Our target is a DUF538 domain-containing protein from flowering plants (Mesangiospermae), with this sequence: MSPIPFLSAILIFFTSATTSFASADDYNILSAYQVLQQYGFPQGLLPKGVTGYELNRDTGEFSAHWNGTCKFNLEGSYSLEYKSTISGIISKERLKNLKGVSVKVLFFWLNIVEVVRDGDELQFSVGIASANFPIDNFEESPQCGCGLNCNSNSVEVQ

We start from this 66-residue minibinder: SSLEELIDAFRKYLRQGNFPAARLVLMAIAAYLYEHGGDSDDDRRLIRELRRELRREKAEFRLHRQ

In silico complex, binder last:
């Protein structure tokens, strides 16, 4: 056994180490908001504070998590509620079988079950009814609690 | 009634030019009618009327913007 076989063993070791490319997997770990953008959705569909998510890219099955139920008010009488876990099936410009997202309009709760992007609009469906909203309304992610108006109280205190 | 409150809210948002809110209320009206009255001809006619109001008010709002 000469010293030269030792160098050959080192080369085999380096080759084996390079085949376990864990760092490439780290670069492919995207935030939930970046994943939305890959599928053509604005980040404002998800409130800030996602603690984790699961995605099967072959089936589109996903879930996203917050520390608790995320609630906030928008424009007068509207309340949005994201359960601490939401789930659905994501594909290019479509979210279907969505669970855990609701909006309260006055006294009536609507469960959002599908979101489809159509150009510069998003169509939200509650099963038997749908409505389109400009996609620009969803560029900023709301915060749980205060929504999009999180600094107005500090201004009022002056 | 609950339906009247929803319609009043819808028209209030139309007058304010708050079309995103008006759309949400219209979805709530449609869901309410389905749950409480089924799919009657009067219910379908009402929804078509409210959708027409939304389209008309939105179009008029754009014209005033120049």
């Amino acid at each position: 056994m000469s010293p030269i076989p030792f160098l050959s063993a080192i080369l085999i070791f380096f080759t084996s180490a390079t085949t376990s490319f864990a760092s490439a997997d780290d670069y492919n770990i995207l935030s939930a908001y970046q994943v939305l953008q890959q599928y053509g959705f604005p980040q404002g569909l998800l409130p800030k504070g996602v603690t984790g998510y699961e995605l099967n890219r072959d089936t589109g099955e996903f879930s996203a998590h917050w520390n608790g139920t995320c609630k906030f008010n928008l424009e007068g009488s509207y309340s949005l509620e994201y359960k601490s876990t939401i789930s659905g099936i994501i594909s290019k410009e479509r979210l279907k079988n969505l669970k855990g997202v609701s909006v309260k309009v006055l006294f009536f709760w609507l469960n959002i079950v599908e979101v489809v992007r159509d150009g510069d609009e998003l169509q939200f469906s509650v099963g038997i009814a749908s409505a389109n909203f400009p996609i620009d309304n969803f560029e900023e992610s709301p915060q749980c609690g205060c929504g999009l108006n999180c600094n107005s109280n500090s201004v009022e205190v002056q | 009634s609950s339906l009247e409150e929803l319609i009043d809210a819808f028209r209030k948002y139309l007058r304010q030019g708050n079309f995103p809110a008006a759309r949400l209320v219209l979805m709530a009206i449609a869901a309410y009618l389905y749950e409480h009255g089924g799919d009657s001809d009067d219910d379908r006619r009402l929804i078509r009327e409210l959708r027409r109001e939304l389209r008309r008010e939105k179009a008029e709002f754009r014209l005033h913007r120049q």

The site is a largely hydrophobic surface of strands and loops. The binder's second helix lies across the target's Y78, V105, A131 and F133 and reaches loop residues F108 and I128, while its first helix leans on the target's F107. All the structures we discuss are computed, and each outcome reflects a prediction about the interface, with no affinity measured. We build each variant on the best design so far, the baseline, and compare it with that design. Mutations are always in the binder.

## Variant 1: P20D

Once P20D is introduced, the predicted interaction with the target strengthens greatly. The proline, early in the second helix, rests against the target's F133. Aspartate keeps that contact and adds a hydrogen bond to the target's N137, something proline's side chain cannot do. That bond plausibly outweighs the packing lost elsewhere, against target residues F107 and L110. We carry P20D forward.

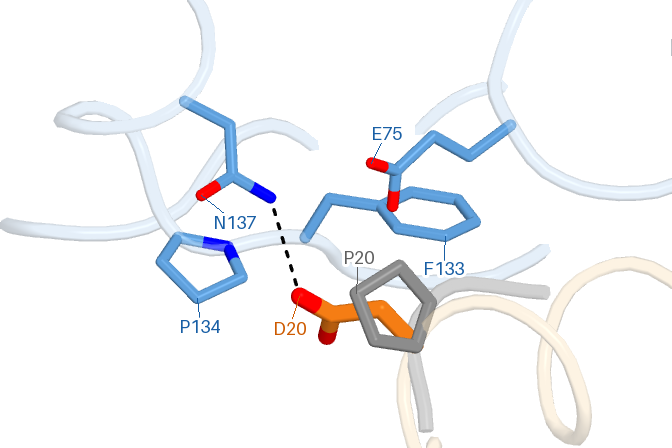
P20D beside target residues E75, F133, P134 and N137, with the old side chain in gray, the new one in orange and the target in blue. Here and below, any dashes link polar atoms that lie close in one sampled model; the text follows the consensus of the predictions, so the two can differ.

## Variant 2: Y13F

After Y13F, the predicted affinity is lower. In the baseline, this first-helix tyrosine lies against the target's G76. Without its hydroxyl, the ring meets the target's Y78 instead. Perhaps a polar tip suits this edge of the site, but the contacts offer no clear explanation. We keep tyrosine.

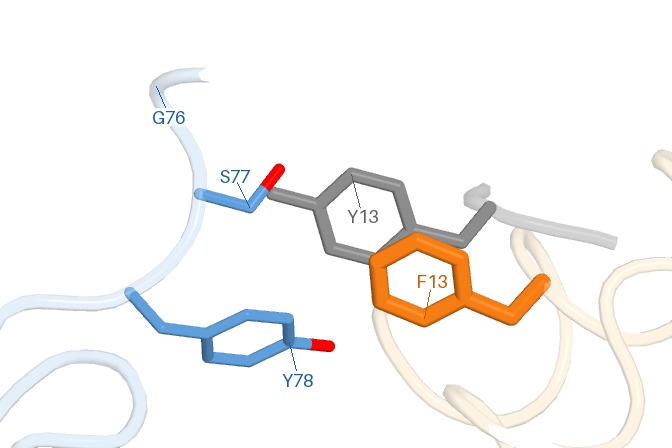
Y13F with target residues G76, S77 and Y78.

## Variant 3: E5I/L6Y/A9L/A28Y

E5I/L6Y/A9L/A28Y is likely a major setback. Binder positions 5, 6 and 9 face the target's L106, and A28 sits against its V105. The variant cannot be placed reliably on the target, so we have no new contacts to read. Crowding by the larger side chains is a reasonable guess, though we cannot blame any single one.

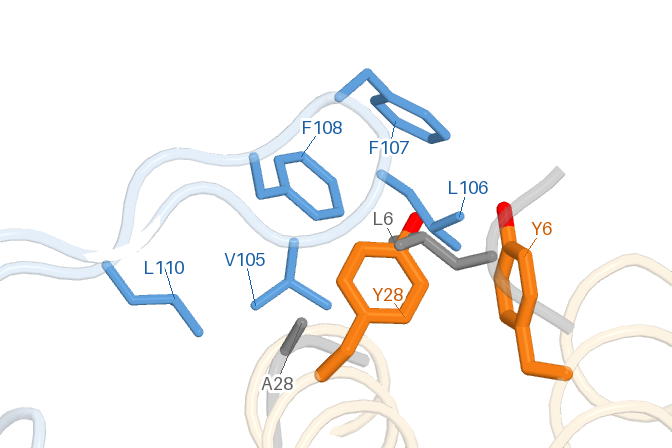
A28Y and L6Y with target residues V105, L106, F107, F108 and L110.

## Variant 4: D20I

For D20I, the verdict is that modelled binding worsens. Isoleucine still touches the target's F133, but it cannot hydrogen-bond to N137. Both proline and isoleucine now trail aspartate, which suggests that this position rewards a polar partner for N137 over hydrophobic packing alone. D20 stays.

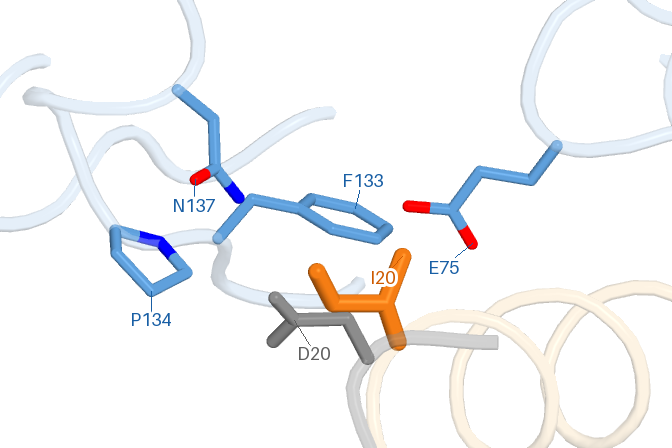
D20I with target residues E75, F133, P134 and N137.

## Variant 5: A28I

With A28I, the computed change in binding is a decrease. Alanine touches the target's V105, and isoleucine extends to F108 and L110 as well. Meanwhile, the binder's Y32 loses its contact with F108. A bulky branched residue here may disturb how the rest of the helix sits, so we keep alanine.

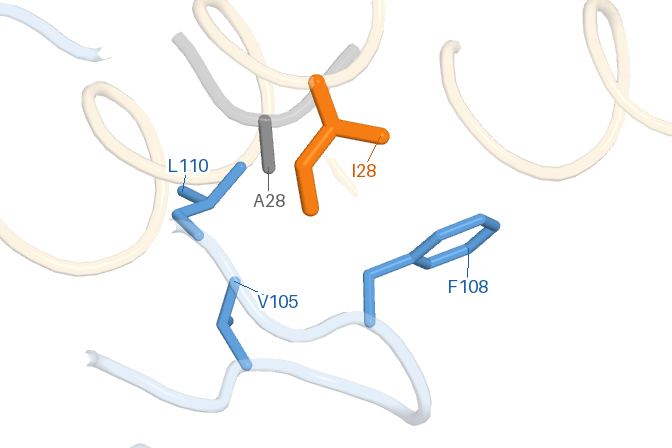
A28I with target residues V105, F108 and L110.

## Variant 6: A30Q

A30Q is worth a look, because it improves predicted binding. This second-helix alanine only grazes the target's I128 and A129, whereas the longer glutamine settles against A129. The binder's S2 and L6 also regain the target's F107, and A31 regains F108. Glutamine may suit this edge because it can pack while leaving its amide exposed to water. It joins the baseline.

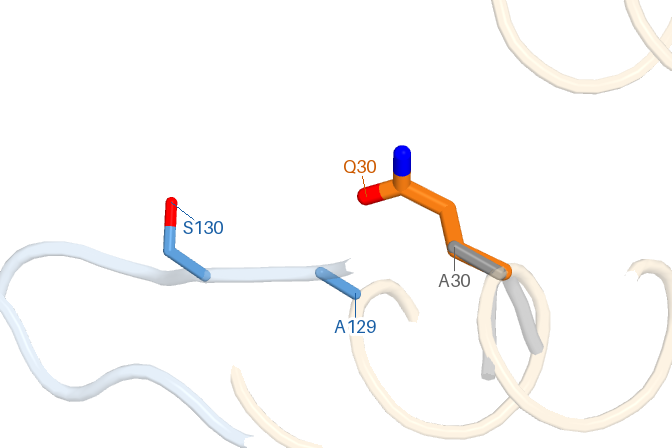
A30Q with target residues A129 and S130.

## Variant 7: Y34L

Once Y34L is in place, the modelled interaction weakens. Both side chains meet the target's I128, but with leucine, the binder's nearby Y32 loses contact with the target's F107. The broad aromatic ring may hold this end of the helix better against the loops. We retain Y34.

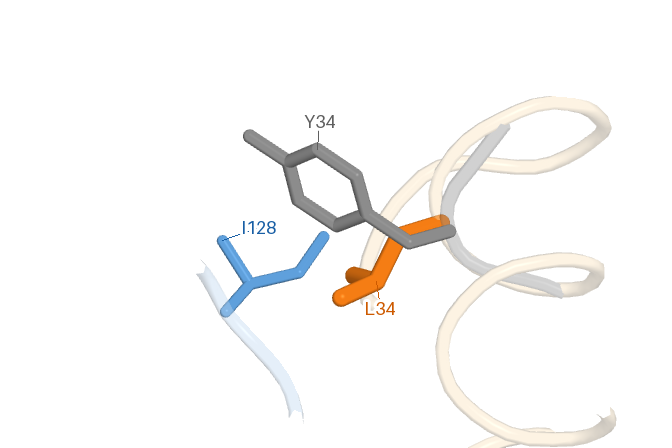
Y34L with target residue I128.

## Variant 8: M27H

After M27H, the expected affinity is far lower. Methionine stretches from the middle of the second helix across the target's V126, A129, S130 and A131. With histidine, no dependable bound arrangement emerges. Presumably a rigid, polar ring cannot follow this mostly nonpolar surface as a flexible methionine does. M27 stays.

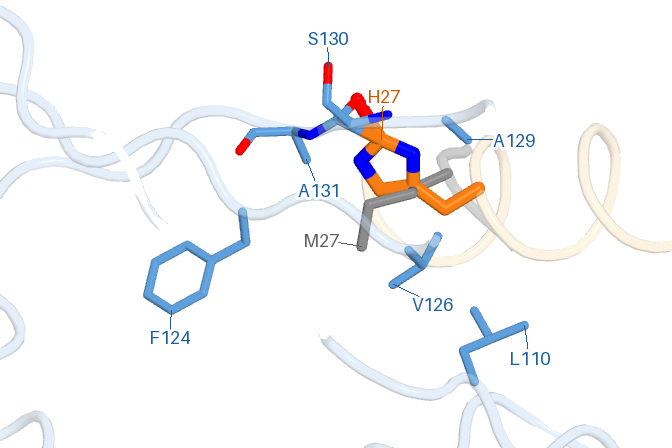
M27H with target residues L110, F124, V126, A129, S130 and A131.

## Variant 9: A21F

A21F is likely a wash. Alanine contacts the target's Y78, and phenylalanine adds L74 and E75. The neighbors rearrange, however: the binder's Y13 and V25 leave the target's G76 and V105 for Y78, and A9 leaves L106. Gains and losses seem to cancel, and the baseline keeps alanine.

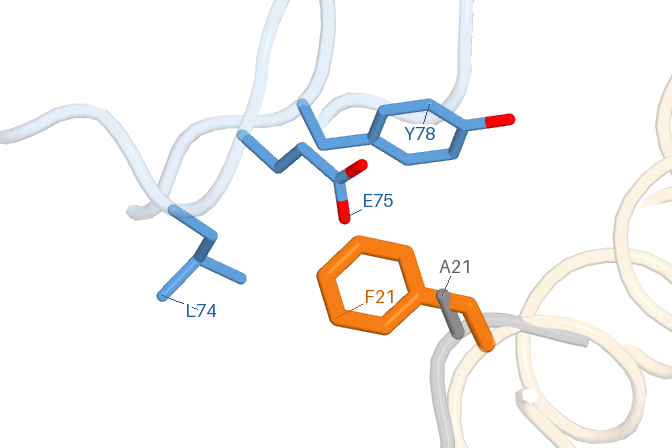
A21F with target residues L74, E75 and Y78.

## Variant 10: L6F/A9R/R23D/E35D

Our verdict on L6F/A9R/R23D/E35D is that predicted binding worsens. F6 trades the target's F107 for V105 and F108, and both it and R9 stay on L106. D23 keeps a hydrogen bond to the target's N132 backbone but shifts from F133 to A131. The shorter D35 hardly reaches F108, which the binder's A31 also loses. A looser hold on that loop may contribute, but the effects are entangled. We adopt none of these mutations.

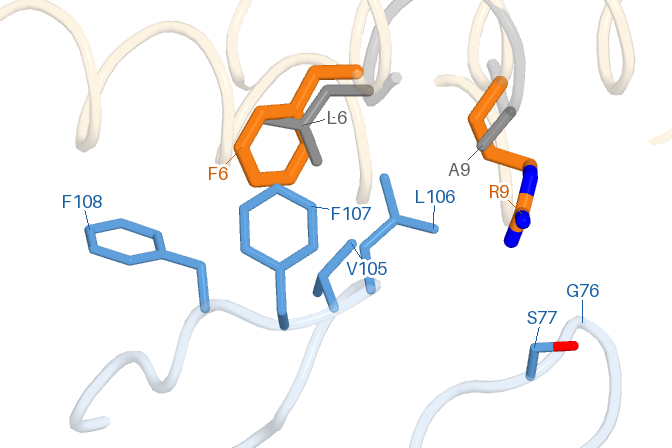
L6F and A9R with target residues G76, S77 and V105 through F108.

## Variant 11: L24H

For L24H, the computed change in binding is a large decrease. Leucine nestles among the target's Y78, V103, V105 and F133, and the histidine variant has no trustworthy placement. A likely reason is the cost of burying histidine's polar nitrogens in a hydrophobic hollow without suitable partners. The baseline stands.

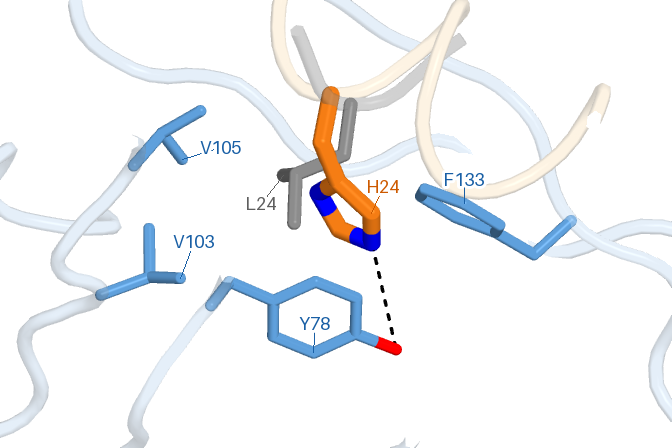
L24H with target residues Y78, V103, V105 and F133.

## Variant 12: S2W/R23W/L24V/Y34M

S2W/R23W/L24V/Y34M deserves a look, because it severely impairs predicted binding. These mutations alter the residues facing the target's F107, N132 and I128, along with the one in the hydrophobic hollow. The resulting complex is too uncertain to interpret. Valine may underfill the hollow, or the tryptophans may not fit, and we leave the whole set behind.

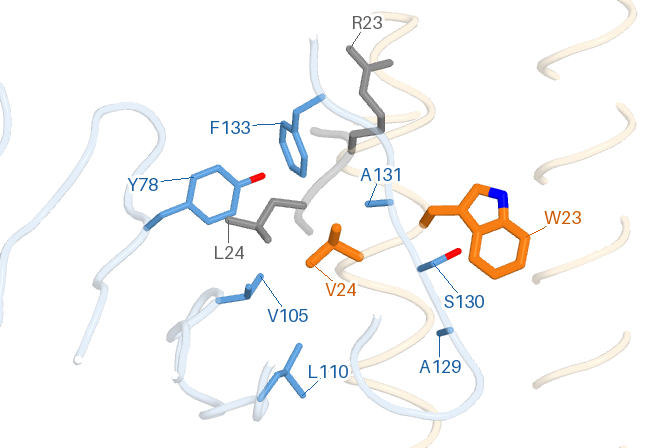
L24V and R23W with target residues including Y78, V105, A131 and F133.

## Variant 13: D20G/R23H/V25S/A31I

Once D20G/R23H/V25S/A31I is introduced, the predicted interaction weakens sharply. G20 loses the hydrogen bond to the target's N137 and scarcely meets F133, while S25 only brushes V105. H23 preserves the bond to the target's N132 backbone, and I31 reaches beyond F108 to V126 and I128. The losses at binder positions 20 and 25 plausibly dominate, although this variant cannot separate them from the rest. We keep the baseline.

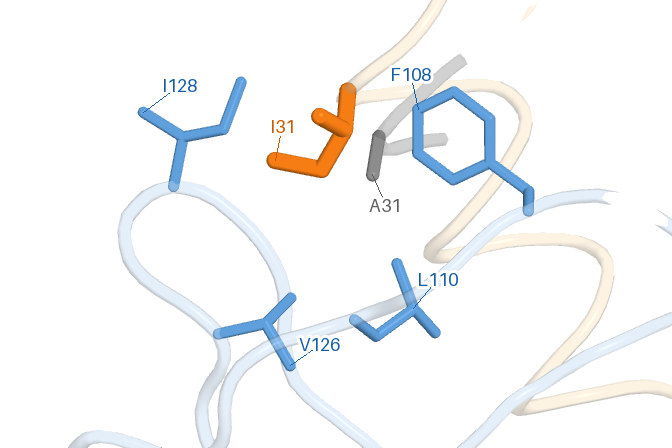
A31I with target residues F108, L110, V126 and I128.

## Variant 14: S2A/R23K/L24Y/A31V

After S2A/R23K/L24Y/A31V, the predicted affinity is higher. Y24 keeps leucine's partners in the hollow and also reaches the target's L110. V31 bridges the target's F108 and I128. K23 holds on to the target's N132 backbone and F133 while adding A131, and A2 stays on F107. Fuller hydrophobic packing is a plausible explanation, but the credit belongs to the set, and all four mutations enter the baseline.

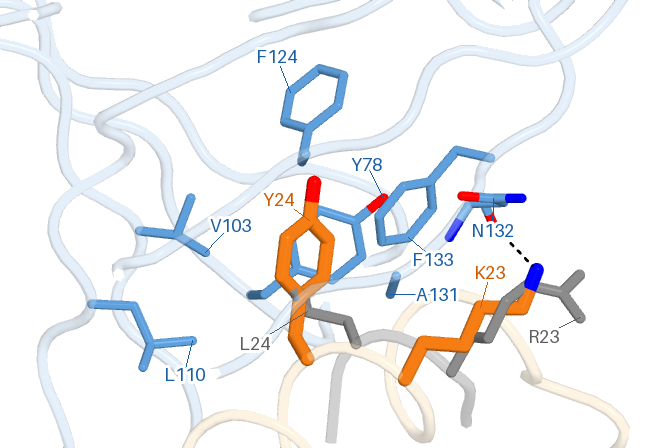
L24Y and R23K with target residues including Y78, V103, L110, N132 and F133.

## Variant 15: Y13T/D20H/Y24I/Q30Y

Y13T/D20H/Y24I/Q30Y is likely a serious setback. It replaces the aspartate bonded to the target's N137 and the tyrosine filling the hollow, as well as the residues touching the target's S77 and A129. No reliable complex is predicted. Disturbing several anchors together may be the cause, and we take none of this forward.

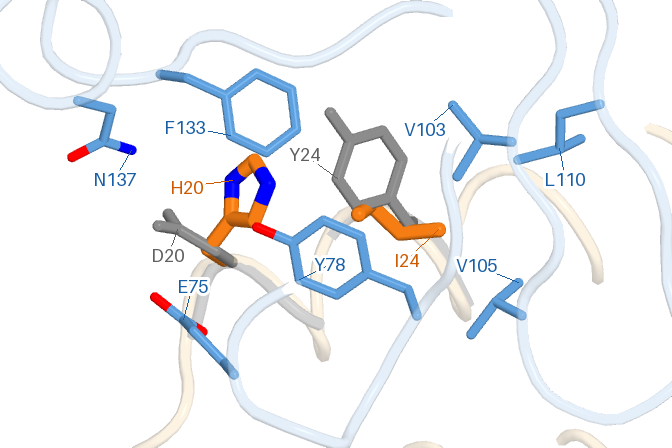
Y24I and D20H, laid onto the baseline's pose, with target residues including E75, Y78, V105, F133 and N137.

## Variant 16: A9V/D20V/A21L/V25F

For A9V/D20V/A21L/V25F, the verdict is much worse predicted binding. Larger side chains replace those facing the target's L106, Y78 and V105, and valine at position 20 has no polar group to offer N137. The binder's position becomes uncertain, so crowding and the missing hydrogen bond remain only candidate explanations. The baseline is unchanged.

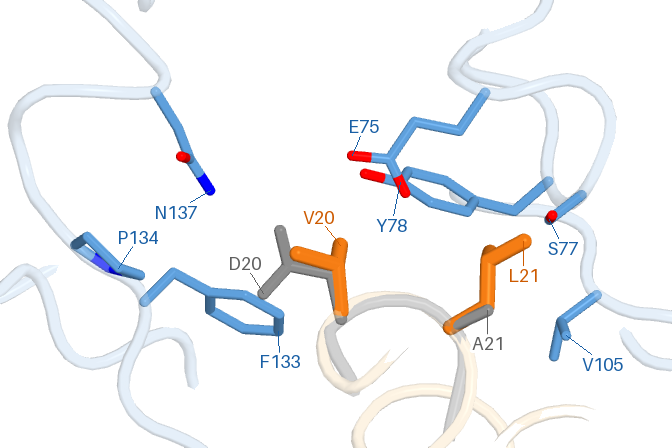
D20V and A21L, laid onto the baseline's pose, with target residues including E75, Y78, F133 and N137.

## Variant 17: E5R

With E5R, the computed change in binding is essentially none. Glutamate and arginine both lie against the target's F107, and no other contact changes. Since reversing the charge matters so little, this first-helix contact probably relies on the side chain's hydrocarbon stem. We keep E5.

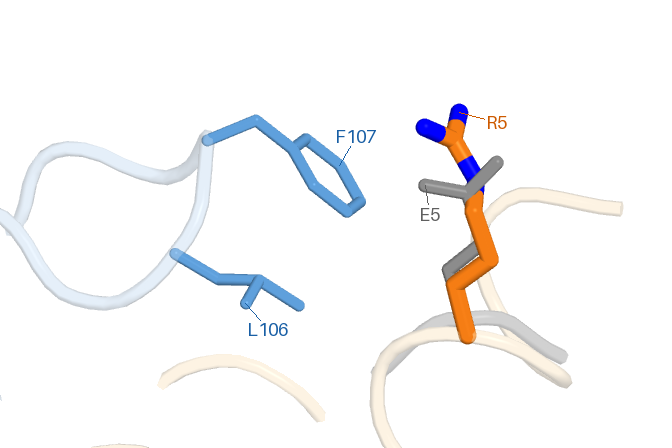
E5R with target residues L106 and F107.

## Variant 18: A21V

A21V is worth a look, because it impairs modelled binding. Valine still meets the target's Y78, but the binder's Y13 loses the target's S77, and Y24 loses L110. Size alone is an unlikely cause, since phenylalanine is tolerated here on an earlier baseline. Valine's branching close to the backbone may instead nudge the helix out of position. Alanine stays.

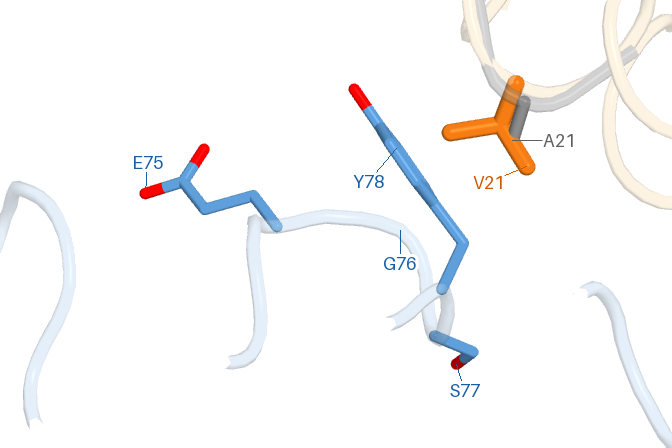
A21V with target residues E75, G76, S77 and Y78.

## What this target wants

The best design combines S2A/P20D/R23K/L24Y/A30Q/A31V and is predicted to bind far better than the start, with a confidently modelled interface. Its sequence is: SALEELIDAFRKYLRQGNFDAAKYVLMAIQVYLYEHGGDSDDDRRLIRELRRELRREKAEFRLHRQ

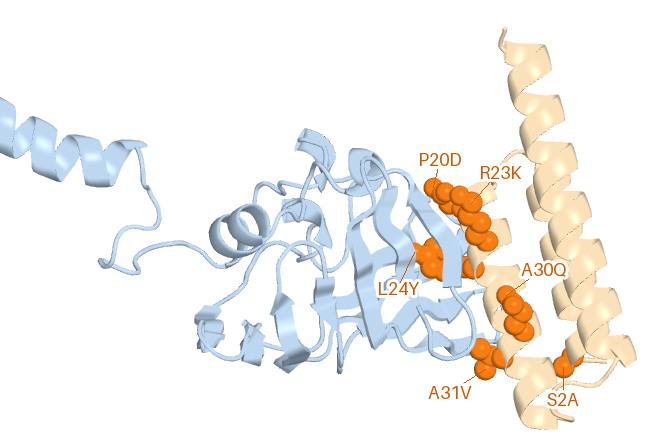
The whole final complex, with the target in pale blue, the binder in pale orange and the side chains that differ from the start as orange spheres.

The predictions favor a second helix with a hydrophobic center and polar anchors beside it. Binder position 24 needs a sizeable, mostly nonpolar residue, leucine or tyrosine, for the hollow formed by the target's Y78, V103, V105 and F133. Position 27 favors flexible methionine along the target's V126 to A131. At position 20, aspartate supplies the hydrogen bond to N137 and is preferred despite the like charge of the target's nearby E75. At 23, lysine or arginine bonds to the target's N132 backbone.

Around that center, the predictions favor alanine at binder positions 21 and 28, glutamine at 30 and tyrosine at 13 and 34. The best design also has valines at 25 and 31, although neither is tested alone, while position 5 accepts either charge. The changes to avoid are histidine in the hydrophobic center, loss of the aspartate anchor, and beta-branched residues at 21 or 28. Extra contacts made by one side chain seem to help little when they cost its neighbors their own.